Mutating a minibinder against a Nitrosopumilus protein

The target is the Nitrosopumilus output domain-containing protein: MDEYKIKNLNADETYRELVATVIEHVLLGISVDSLEIVNKKLKEDHSITTSEIFDHPESLKSVLISLYGNSYDSILNKIKNIFDTSISQNSISDFVSVLER

The starting binder is: MRERLRREARRAVEAVERYFRERDYRNAYIYLFRAVIYLILLNGFSSEEEALELFAGIRRFIRRAARRERVSAEEEEEFREYIRRLRELVDAL

Modelled complex:
């Protein structure tokens, strides 16, 4: 669809690091090994690193469903709780909406 | 104005300080992440370069610490420096 949504030319490197940090935070809350396992599968199946997750929400969703199945909704809720909807009218809300589909 | 997020950022830094004194490093670094997240959401860093450098340092530190049961004296000092830096940023909000 049309992208009147290029809001910033250089993309928000801070937002990329923010999203990577939030995902790492959530996964470490599950277990130390969860972060390593997810990062490995992102690299193996999708050729992306954790810093690239912001640009590839579909890849993150696919990996998390593959690894956690029915627990995916719990992980998604933890991510959503950090990205409080009171401040999400931006690229972050677009990222979260892909995870919710 | 985002007063709730300011309160949350202050609470997160206070939690880091408390858990660090108690040597509860797992909880200390969880709240360290949370403080950093809130500062970004509040636009509390002076530059994007500062934010990226701080994120990279904290992530590298936590990845080392999360896999070990012990924290060296050098790692404790590094943690104190991150806490001090974050306290300064939160106090400036």
């Amino acid at each position: 669809m049309d992208e009147y949504k290029i809001k910033n030319l250089n993309a928000d490197e801070t937002y990329r690091e923010l999203v990577a940090t939030v995902i790492e935070h959530v996964l470490l809350g599950i277990s130390v090994d969860s972060l390593e396992i997810v990062n490995k599968k992102l690299k193996e199946d999708h050729s992306i690193t954790t810093s690239e997750i912001f640009d590839h929400p579909e890849s993150l969703k696919s990996v998390l469903i593959s690894l956690y199945g029915n627990s995916y909704d719990s992980i998604l809720n933890k991510i959503k709780n950090i990205f409080d909807t009171s401040i999400s009218q931006n690229s972050i809300s677009d990222f979260v909406s892909v995870l919710e589909r | 104005m985002r007063e709730r997020l300011r309160r949350e950022a202050r609470r997160a830094v206070e939690a880091v300080e408390r858990y660090f004194r108690e040597r509860d490093y797992r909880n200390a670094y969880i709240y360290l992440f949370r403080a950093v997240i809130y500062l970004i959401l509040l636009n509390g860093f002076s530059s994007e370069e500062e934010a990226l450098e701080l994120f990279a340092g904290i992530r590298r530190f936590i990845r080392r610490a999360a896999r070990r049961e012990r924290v060296s004296a050098e790692e404790e000092e590094e943690f104190r420096e991150y806490i001090r830096r974050l306290r300064e940023l939160v106090d400036a909000l």

All structures here are models, so every effect on binding is predicted rather than measured.

1. Q: What happens when the binder has glycine in place of Glu48, glutamate in place of Arg59 and asparagine in place of Arg67? A: Computed binding goes down sharply, with no reliable pose. Originally, Glu48 hydrogen-bonds to target Thr14's backbone, Arg59 forms salt bridges with target Glu17 and Glu24, and Arg67 pairs with target Glu36. Facing those acids with another acid probably contributes. The start remains the baseline.

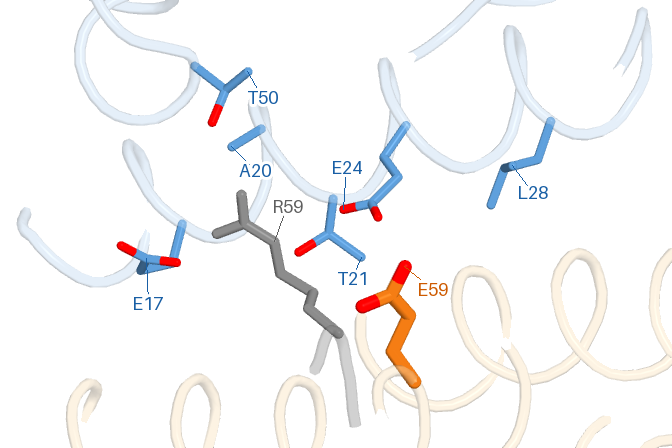
Glutamate in place of Arg59 near target Glu17 and Glu24, with the old side chain gray, the new orange and target residues blue. Only one of the repeated predictions is pictured each time, with dashes for its possible hydrogen bonds; the description keeps to bonds found in a majority of the models.

2. Q: What about valine in place of Leu41 and asparagine in place of Phe55? A: Predicted binding holds about level, and the baseline stays. Position 55 trades packing against target Glu17 and Leu18 for hydrogen bonds to target Glu17 and Thr21, while Val41 meets target Ser86. Polar contacts may offset the lost ring.

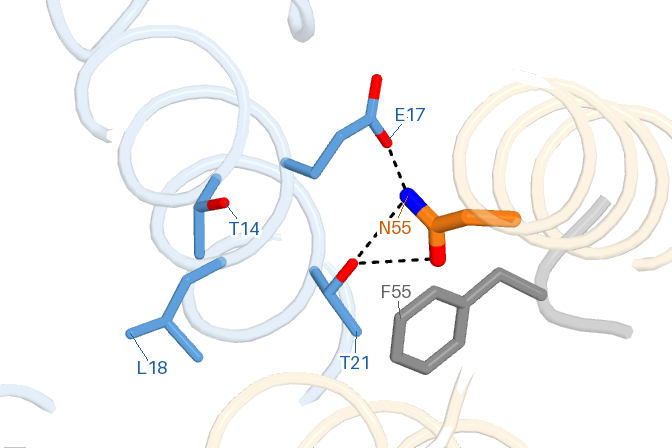
Asparagine in place of Phe55, near target Glu17, Leu18 and Thr21.

3. Q: How do leucine in place of Ser47, phenylalanine in place of Leu52 and arginine in place of Glu69 fare? A: This mutant is predicted to bind far better and becomes the baseline. Phe52 covers target Glu13 and Glu17 as leucine did, and positions 47 and 69 make no lasting contact. Elsewhere, Val36, Ile40 and Leu41 gain packing against target Thr21, Glu17 and Leu18 respectively, though Arg34 loses its hydrogen bond to target His25. The binder's second helix may sit more snugly, but no single change can be credited.

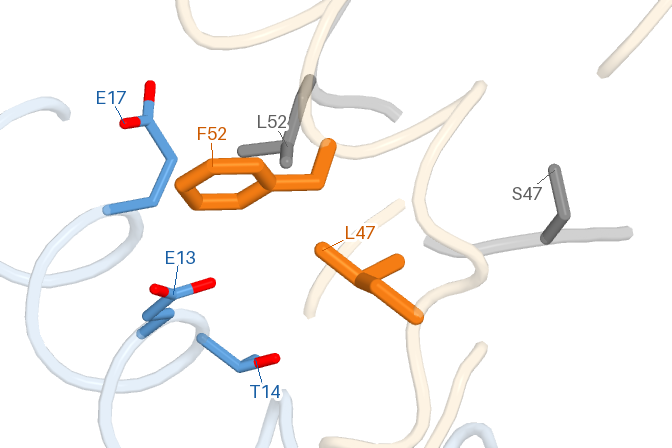
Phenylalanine in place of Leu52 and leucine in place of Ser47, with target Glu13, Thr14 and Glu17.

4. Q: What follows from serine in place of Met1, valine in place of Ile30 and alanine in place of Arg67? A: The modelled interaction is about as strong, so the baseline stands. Met1's contact with target Thr85 and Arg67's with target Glu36 disappear, suggesting neither is essential. Val30 still rests against target Leu28, and its backbone hydrogen-bonds to target His25.

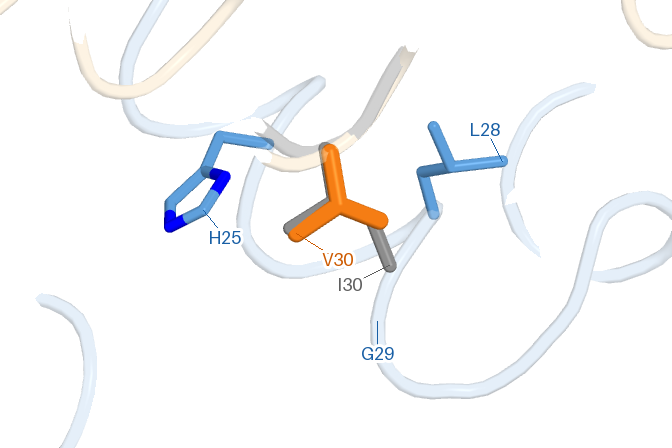
Valine in place of Ile30, near target His25 and Leu28.

5. Q: And tyrosine in place of Arg4, with threonine in place of Leu47? A: By the model, this mutant is far less likely to bind, and it is dropped. Neither position touches the target steadily before or after, so contacts offer no explanation.

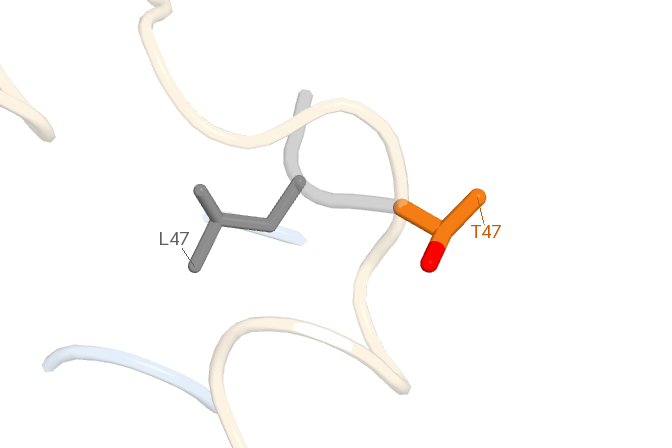
Threonine in place of Leu47, with no target residue close enough to draw.

6. Q: What about glutamate in place of Tyr29, glycine in place of Ala56 and leucine in place of Arg67? A: The modelled interaction gets much weaker, and the pose becomes uncertain. In the retained baseline, Tyr29 grazes target Leu28, Ala56's backbone hydrogen-bonds to target Glu17, and Arg67 lies against target Glu36. Glycine may loosen the helix, and glutamate may be repelled by the target's acids.

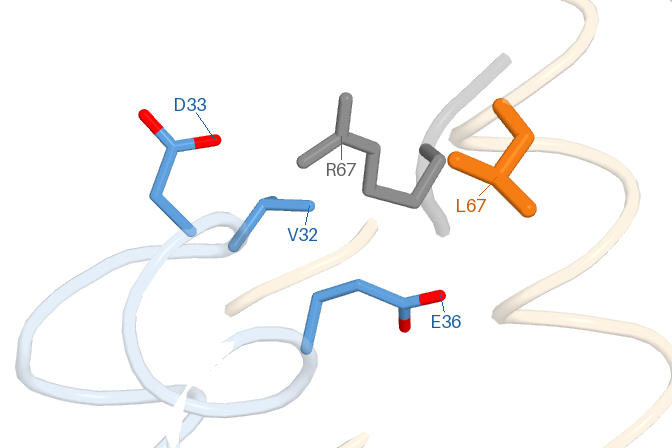
Leucine in place of Arg67, near target Val32 and Glu36.

7. Q: What comes of isoleucine in place of Phe45, lysine in place of Glu49 and valine in place of Arg63? A: Computed binding hardly moves, and nothing is kept. Phe45's packing against target Thr14, Tyr15 and Gln89 goes, and position 63 now only brushes target Glu24. Perhaps in compensation, binder positions 45, 46, 47 and 49 gain backbone-mediated hydrogen bonds with target Lys7, Leu9 and Thr14.

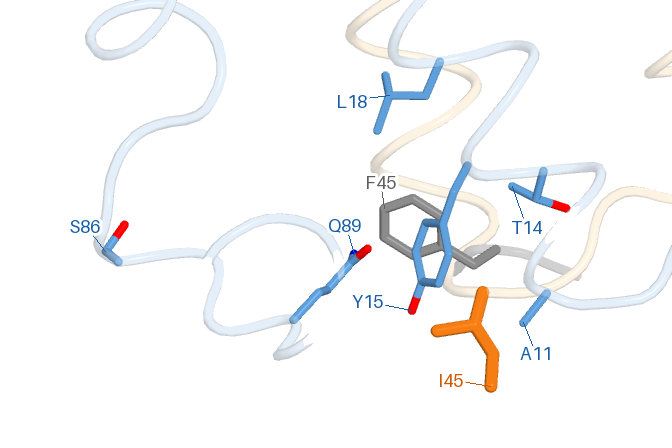
Isoleucine in place of Phe45, near target Thr14, Tyr15 and Gln89.

8. Q: How about phenylalanine in place of Ile37, methionine in place of Glu49 and methionine in place of Ile62? A: The mutant is predicted to bind much worse, has no dependable pose and is discarded. Ile37 nestles against target Thr21, Val22 and His25, where a ring may not fit. The other two positions have little contact to lose.

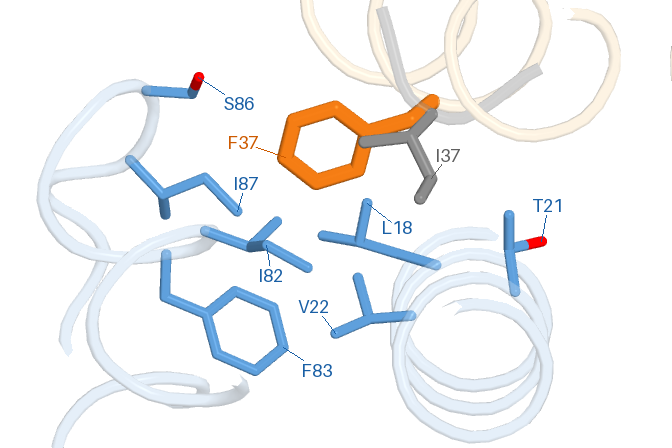
Phenylalanine in place of Ile37, near target Thr21, Val22 and Ile82.

9. Q: What do methionine in place of Arg26, alanine in place of Phe45 and lysine in place of Arg59 do? A: Computed binding goes down steeply, so the baseline stays. Met26 packs against target Leu28 and Val32 but loses arginine's hydrogen bonds to the target backbone at Leu28 and Gly29. Ala45 reaches only target Ala11. Lys59 keeps both salt bridges yet loses packing against target Ala20 and Glu24, so preserving those charge pairs seems insufficient.

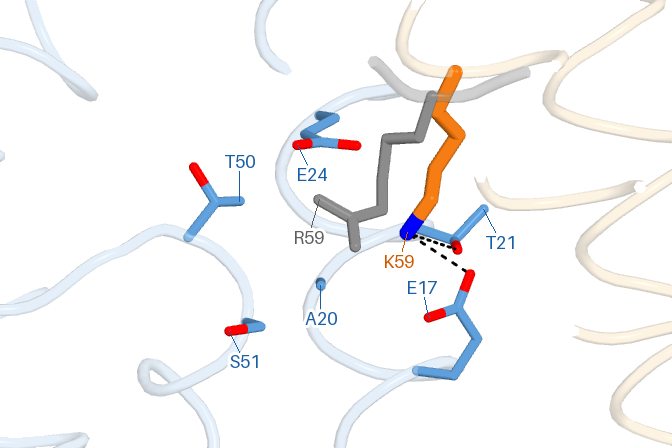
Lysine in place of Arg59, near target Glu17, Thr21 and Glu24.

10. Q: And glutamine in place of Arg4, leucine in place of Glu48 and phenylalanine in place of Ala56? A: Binding is far less likely by the model, with no settled pose, and the changes are dropped. Of these positions, only Ala56 holds a steady contact, through its backbone to target Glu17. A ring so near the target may crowd it.

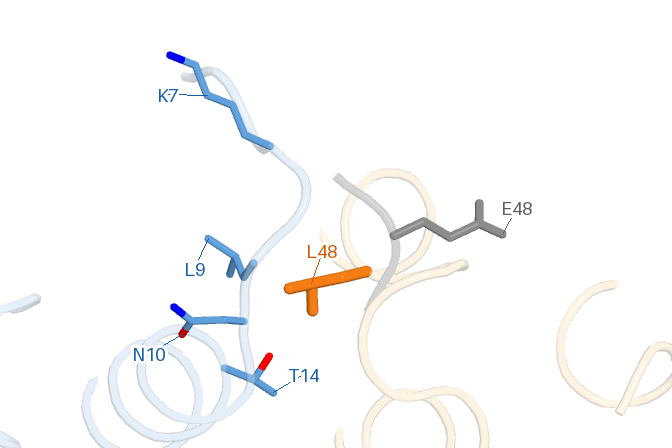
Leucine in place of Glu48, near target Lys7 and Leu9.

11. Q: What happens with asparagine in place of Ile30 and tyrosine in place of Phe55? A: The modelled interaction gets far weaker and no clear pose emerges, so neither is kept. Asparagine may be a poor partner for target Leu28, which isoleucine and valine both cover. Phe55 lies against target Glu17, where an added hydroxyl may lack room.

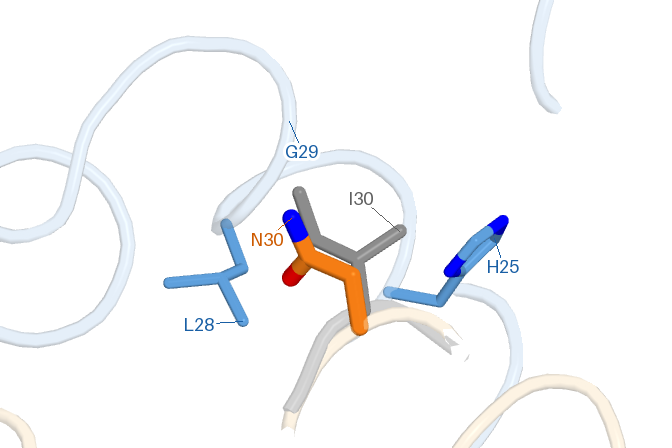
Asparagine in place of Ile30, near target His25 and Leu28.

12. Q: What about alanine in place of Ile40, glycine in place of Phe45 and valine in place of Ala66? A: This mutant is predicted to bind far worse and is set aside. Ala40 gives up most of isoleucine's packing against target Glu17 and Leu18, and Gly45 only skims target Thr14 and Tyr15. Val66 still meets target Val32. The lost packing plausibly outweighs Phe52's new contact with target Leu9.

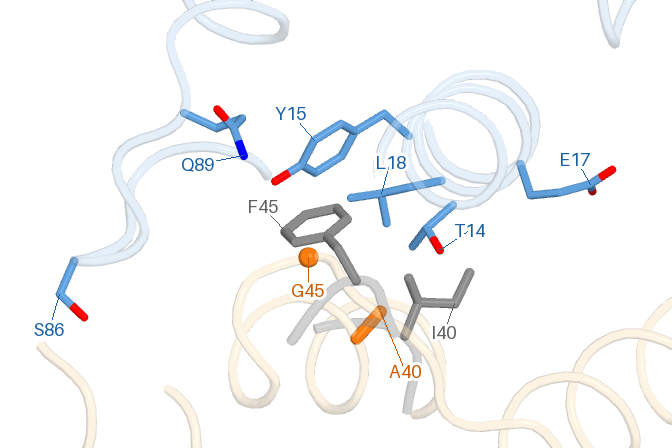
Glycine in place of Phe45 and alanine in place of Ile40, near target Thr14, Tyr15 and Leu18.

13. Q: How do aspartate in place of Tyr29, methionine in place of Phe33 and valine in place of Ile40 fare? A: Computed binding goes down a long way, without a trustworthy pose. In the baseline, which stays, Phe33 spans target Thr21, Glu24, His25 and Leu28. Flexible methionine may replace that flat ring poorly, though the added acid or shorter Val40 could also matter.

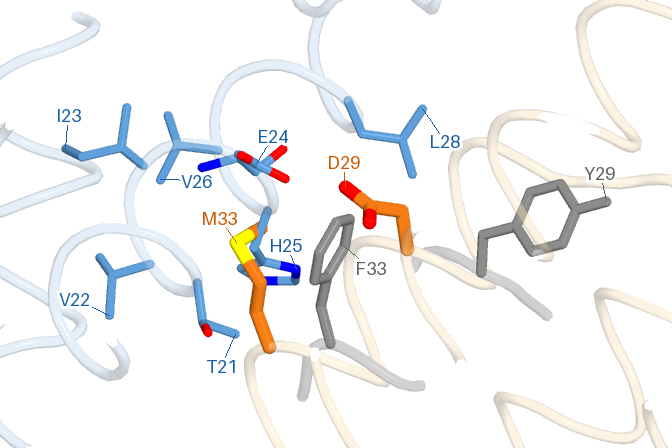
Methionine in place of Phe33 and aspartate in place of Tyr29, with target Glu24, His25 and Leu28.

14. Q: What follows from tyrosine in place of Arg26 and serine in place of Ala56? A: The modelled interaction gets stronger, making this the baseline. Tyr26 preserves the hydrogen bonds to the target backbone at Leu28 and Gly29 and adds packing against target Leu28 and Val32. Ser56 keeps its backbone bond to target Glu17. Combining bonding with packing may help, though the two changes are not tested separately.

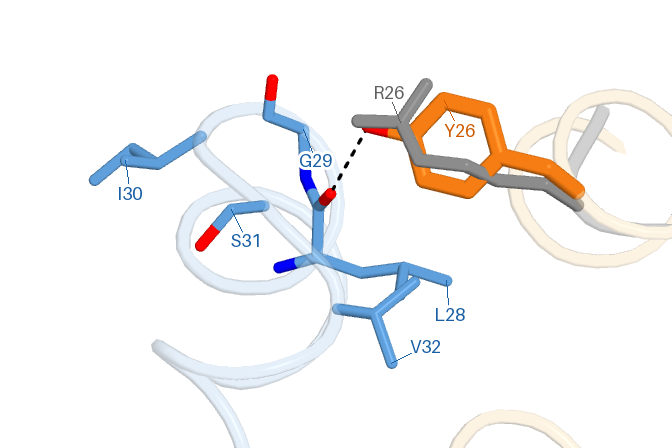
Tyrosine in place of Arg26, near target Leu28, Gly29 and Val32.

15. Q: And threonine in place of Phe33, valine in place of Glu49 and tyrosine in place of Arg59? A: The model makes binding much less likely and leaves the pose unresolved, so the baseline holds. Threonine probably cannot cover Phe33's patch, and tyrosine cannot form salt bridges with target Glu17 and Glu24. Glu49 bonds to target Lys7 backbone to backbone, so its side chain's role is less clear.

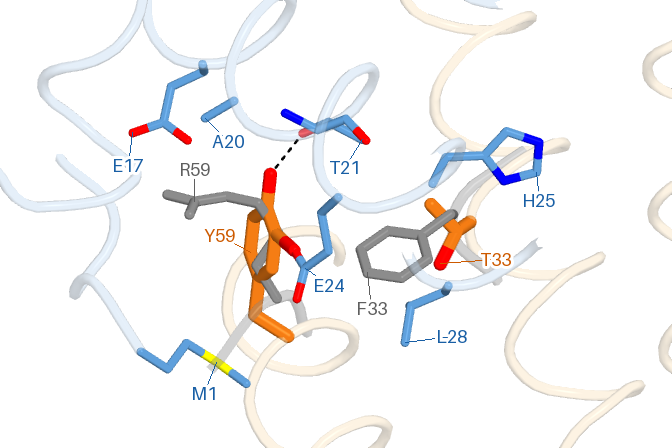
Tyrosine in place of Arg59 and threonine in place of Phe33, near target Glu17, Glu24 and His25.

16. Q: What comes of arginine in place of Ile37, phenylalanine in place of Leu47 and tyrosine in place of Arg59? A: Predicted to bind far worse, this mutant finds no convincing pose and is dropped. Arg37 would bring charge into a largely nonpolar site beside target Val22 and Ile82, while position 59 again loses its charge. Leu47, which in this baseline touches target Thr14 and shares a backbone bond with target Leu9, may also be missed.

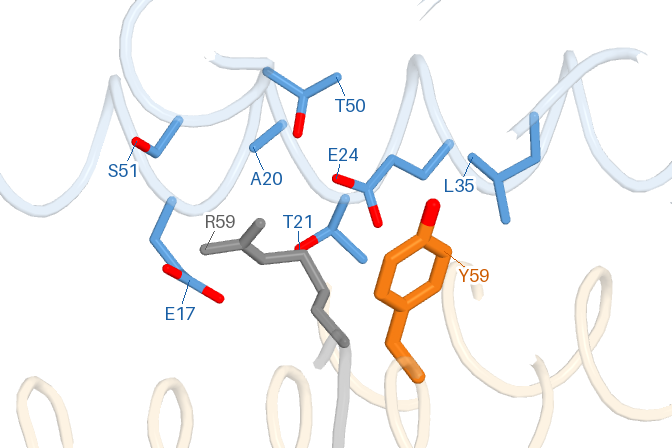
Tyrosine in place of Arg59, near target Glu17 and Glu24.

17. Q: What about leucine in place of Val13, tyrosine in place of Phe33 and glycine in place of Phe45? A: Computed binding goes up, and this becomes the baseline. Tyr33 keeps most of the ring's packing and hydrogen-bonds to target Glu24. Leu13 makes no steady contact, and Gly45 only light ones. Arg34 and Ser46 gain hydrogen bonds to target His25 and Asn8 respectively, while Tyr26 loses one to target Gly29. Since Gly45 is tolerated here, mutant 12 may owe its result more to its other changes.

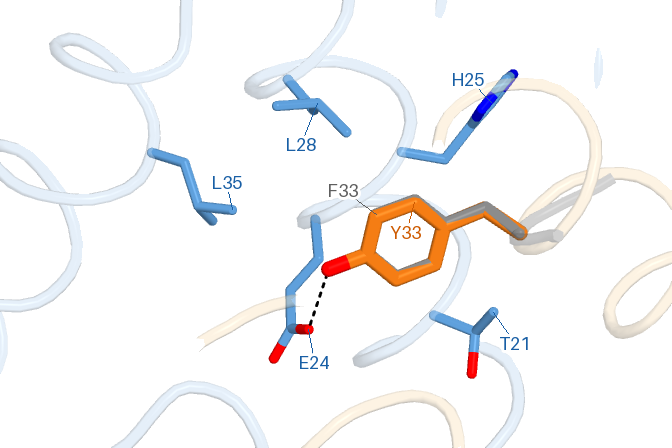
Tyrosine in place of Phe33, near target Glu24, His25 and Leu28.

18. Q: How about phenylalanine in place of Tyr26, proline in place of Phe52 and phenylalanine in place of Arg59? A: The modelled interaction gets much weaker, in a different pose, and nothing is kept. Phe26 lacks the hydrogen bond to target Leu28, Pro52 abandons target Leu9 and Glu17, and Phe59 packs without salt bridges. Proline may also distort the binder's third helix.

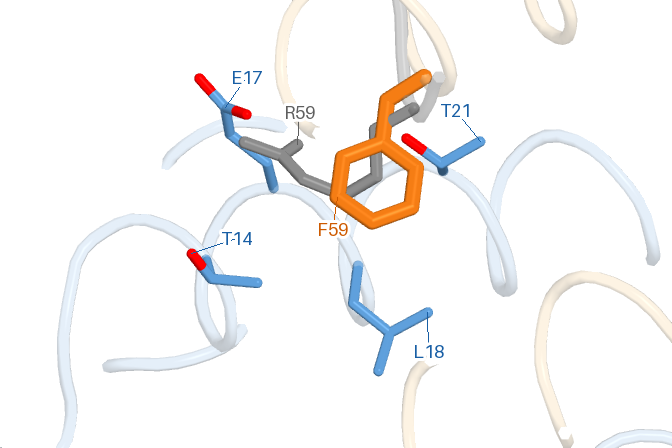
Phenylalanine in place of Arg59, near target Glu17, Leu18 and Thr21.

19. Q: What do histidine in place of Tyr29, asparagine in place of Ser46 and glutamate in place of Ala66 do? A: The mutant is far less likely to bind, by the model, and cannot be placed reliably, so the baseline stays. Asparagine may upset Ser46's hydrogen bond to target Asn8, and glutamate would face nonpolar target Val32. Tyr29's faint contact with target Leu28 explains little.

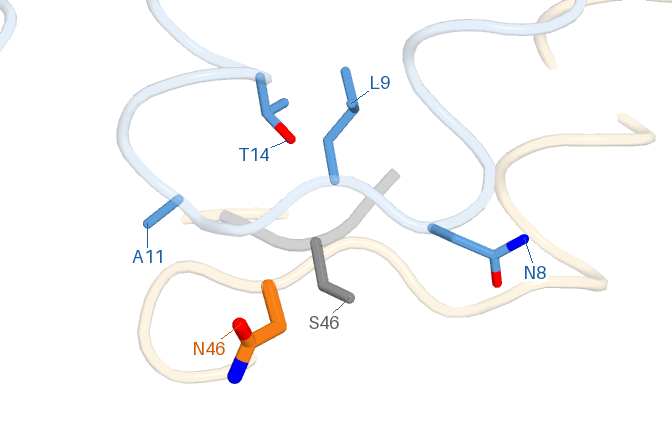
Asparagine in place of Ser46, near target Asn8 and Leu9.

The best design carries the changes of mutants 3, 14 and 17 and is predicted to bind far better than the start: MRERLRREARRALEAVERYFRERDYYNAYIYLYRAVIYLILLNGGSLEEEAFELFSGIRRFIRRAARRRRVSAEEEEEFREYIRRLRELVDAL

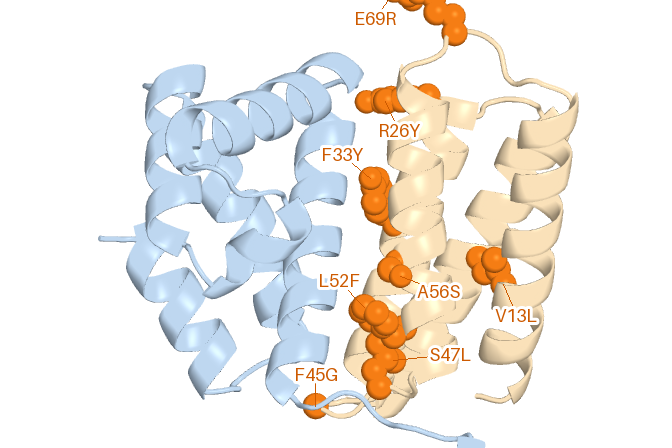
The final complex, with the target pale blue, the binder pale orange and side chains that differ from the start as orange spheres.

What does this target want? The changes come in groups, so each preference is an inference. Along the binder's second helix, the predictions favor nonpolar side chains: isoleucine or valine at 30 against target Leu28, and isoleucines at 37 and 40 over target Leu18, Thr21 and Val22. They favor tyrosines at 26 and 33, which both pack and hydrogen-bond.

On the third helix, they favor Phe52 against target Leu9 and Glu17, serine or alanine at 56, and Arg59 bridging target Glu17 and Glu24. Arg63 and Arg67 add salt bridges but appear more replaceable. Between these helices, Ser46 and the backbones of Leu47 and Glu49 hold the target's loop from Lys7 to Leu9.

The predictions argue against replacing Arg59, even with lysine, putting bulk or charge at 37, shortening Ile40 or removing the ring at 33. Tyr29 also deserves caution: despite its slight contact, every mutant that replaces it is predicted to bind far worse.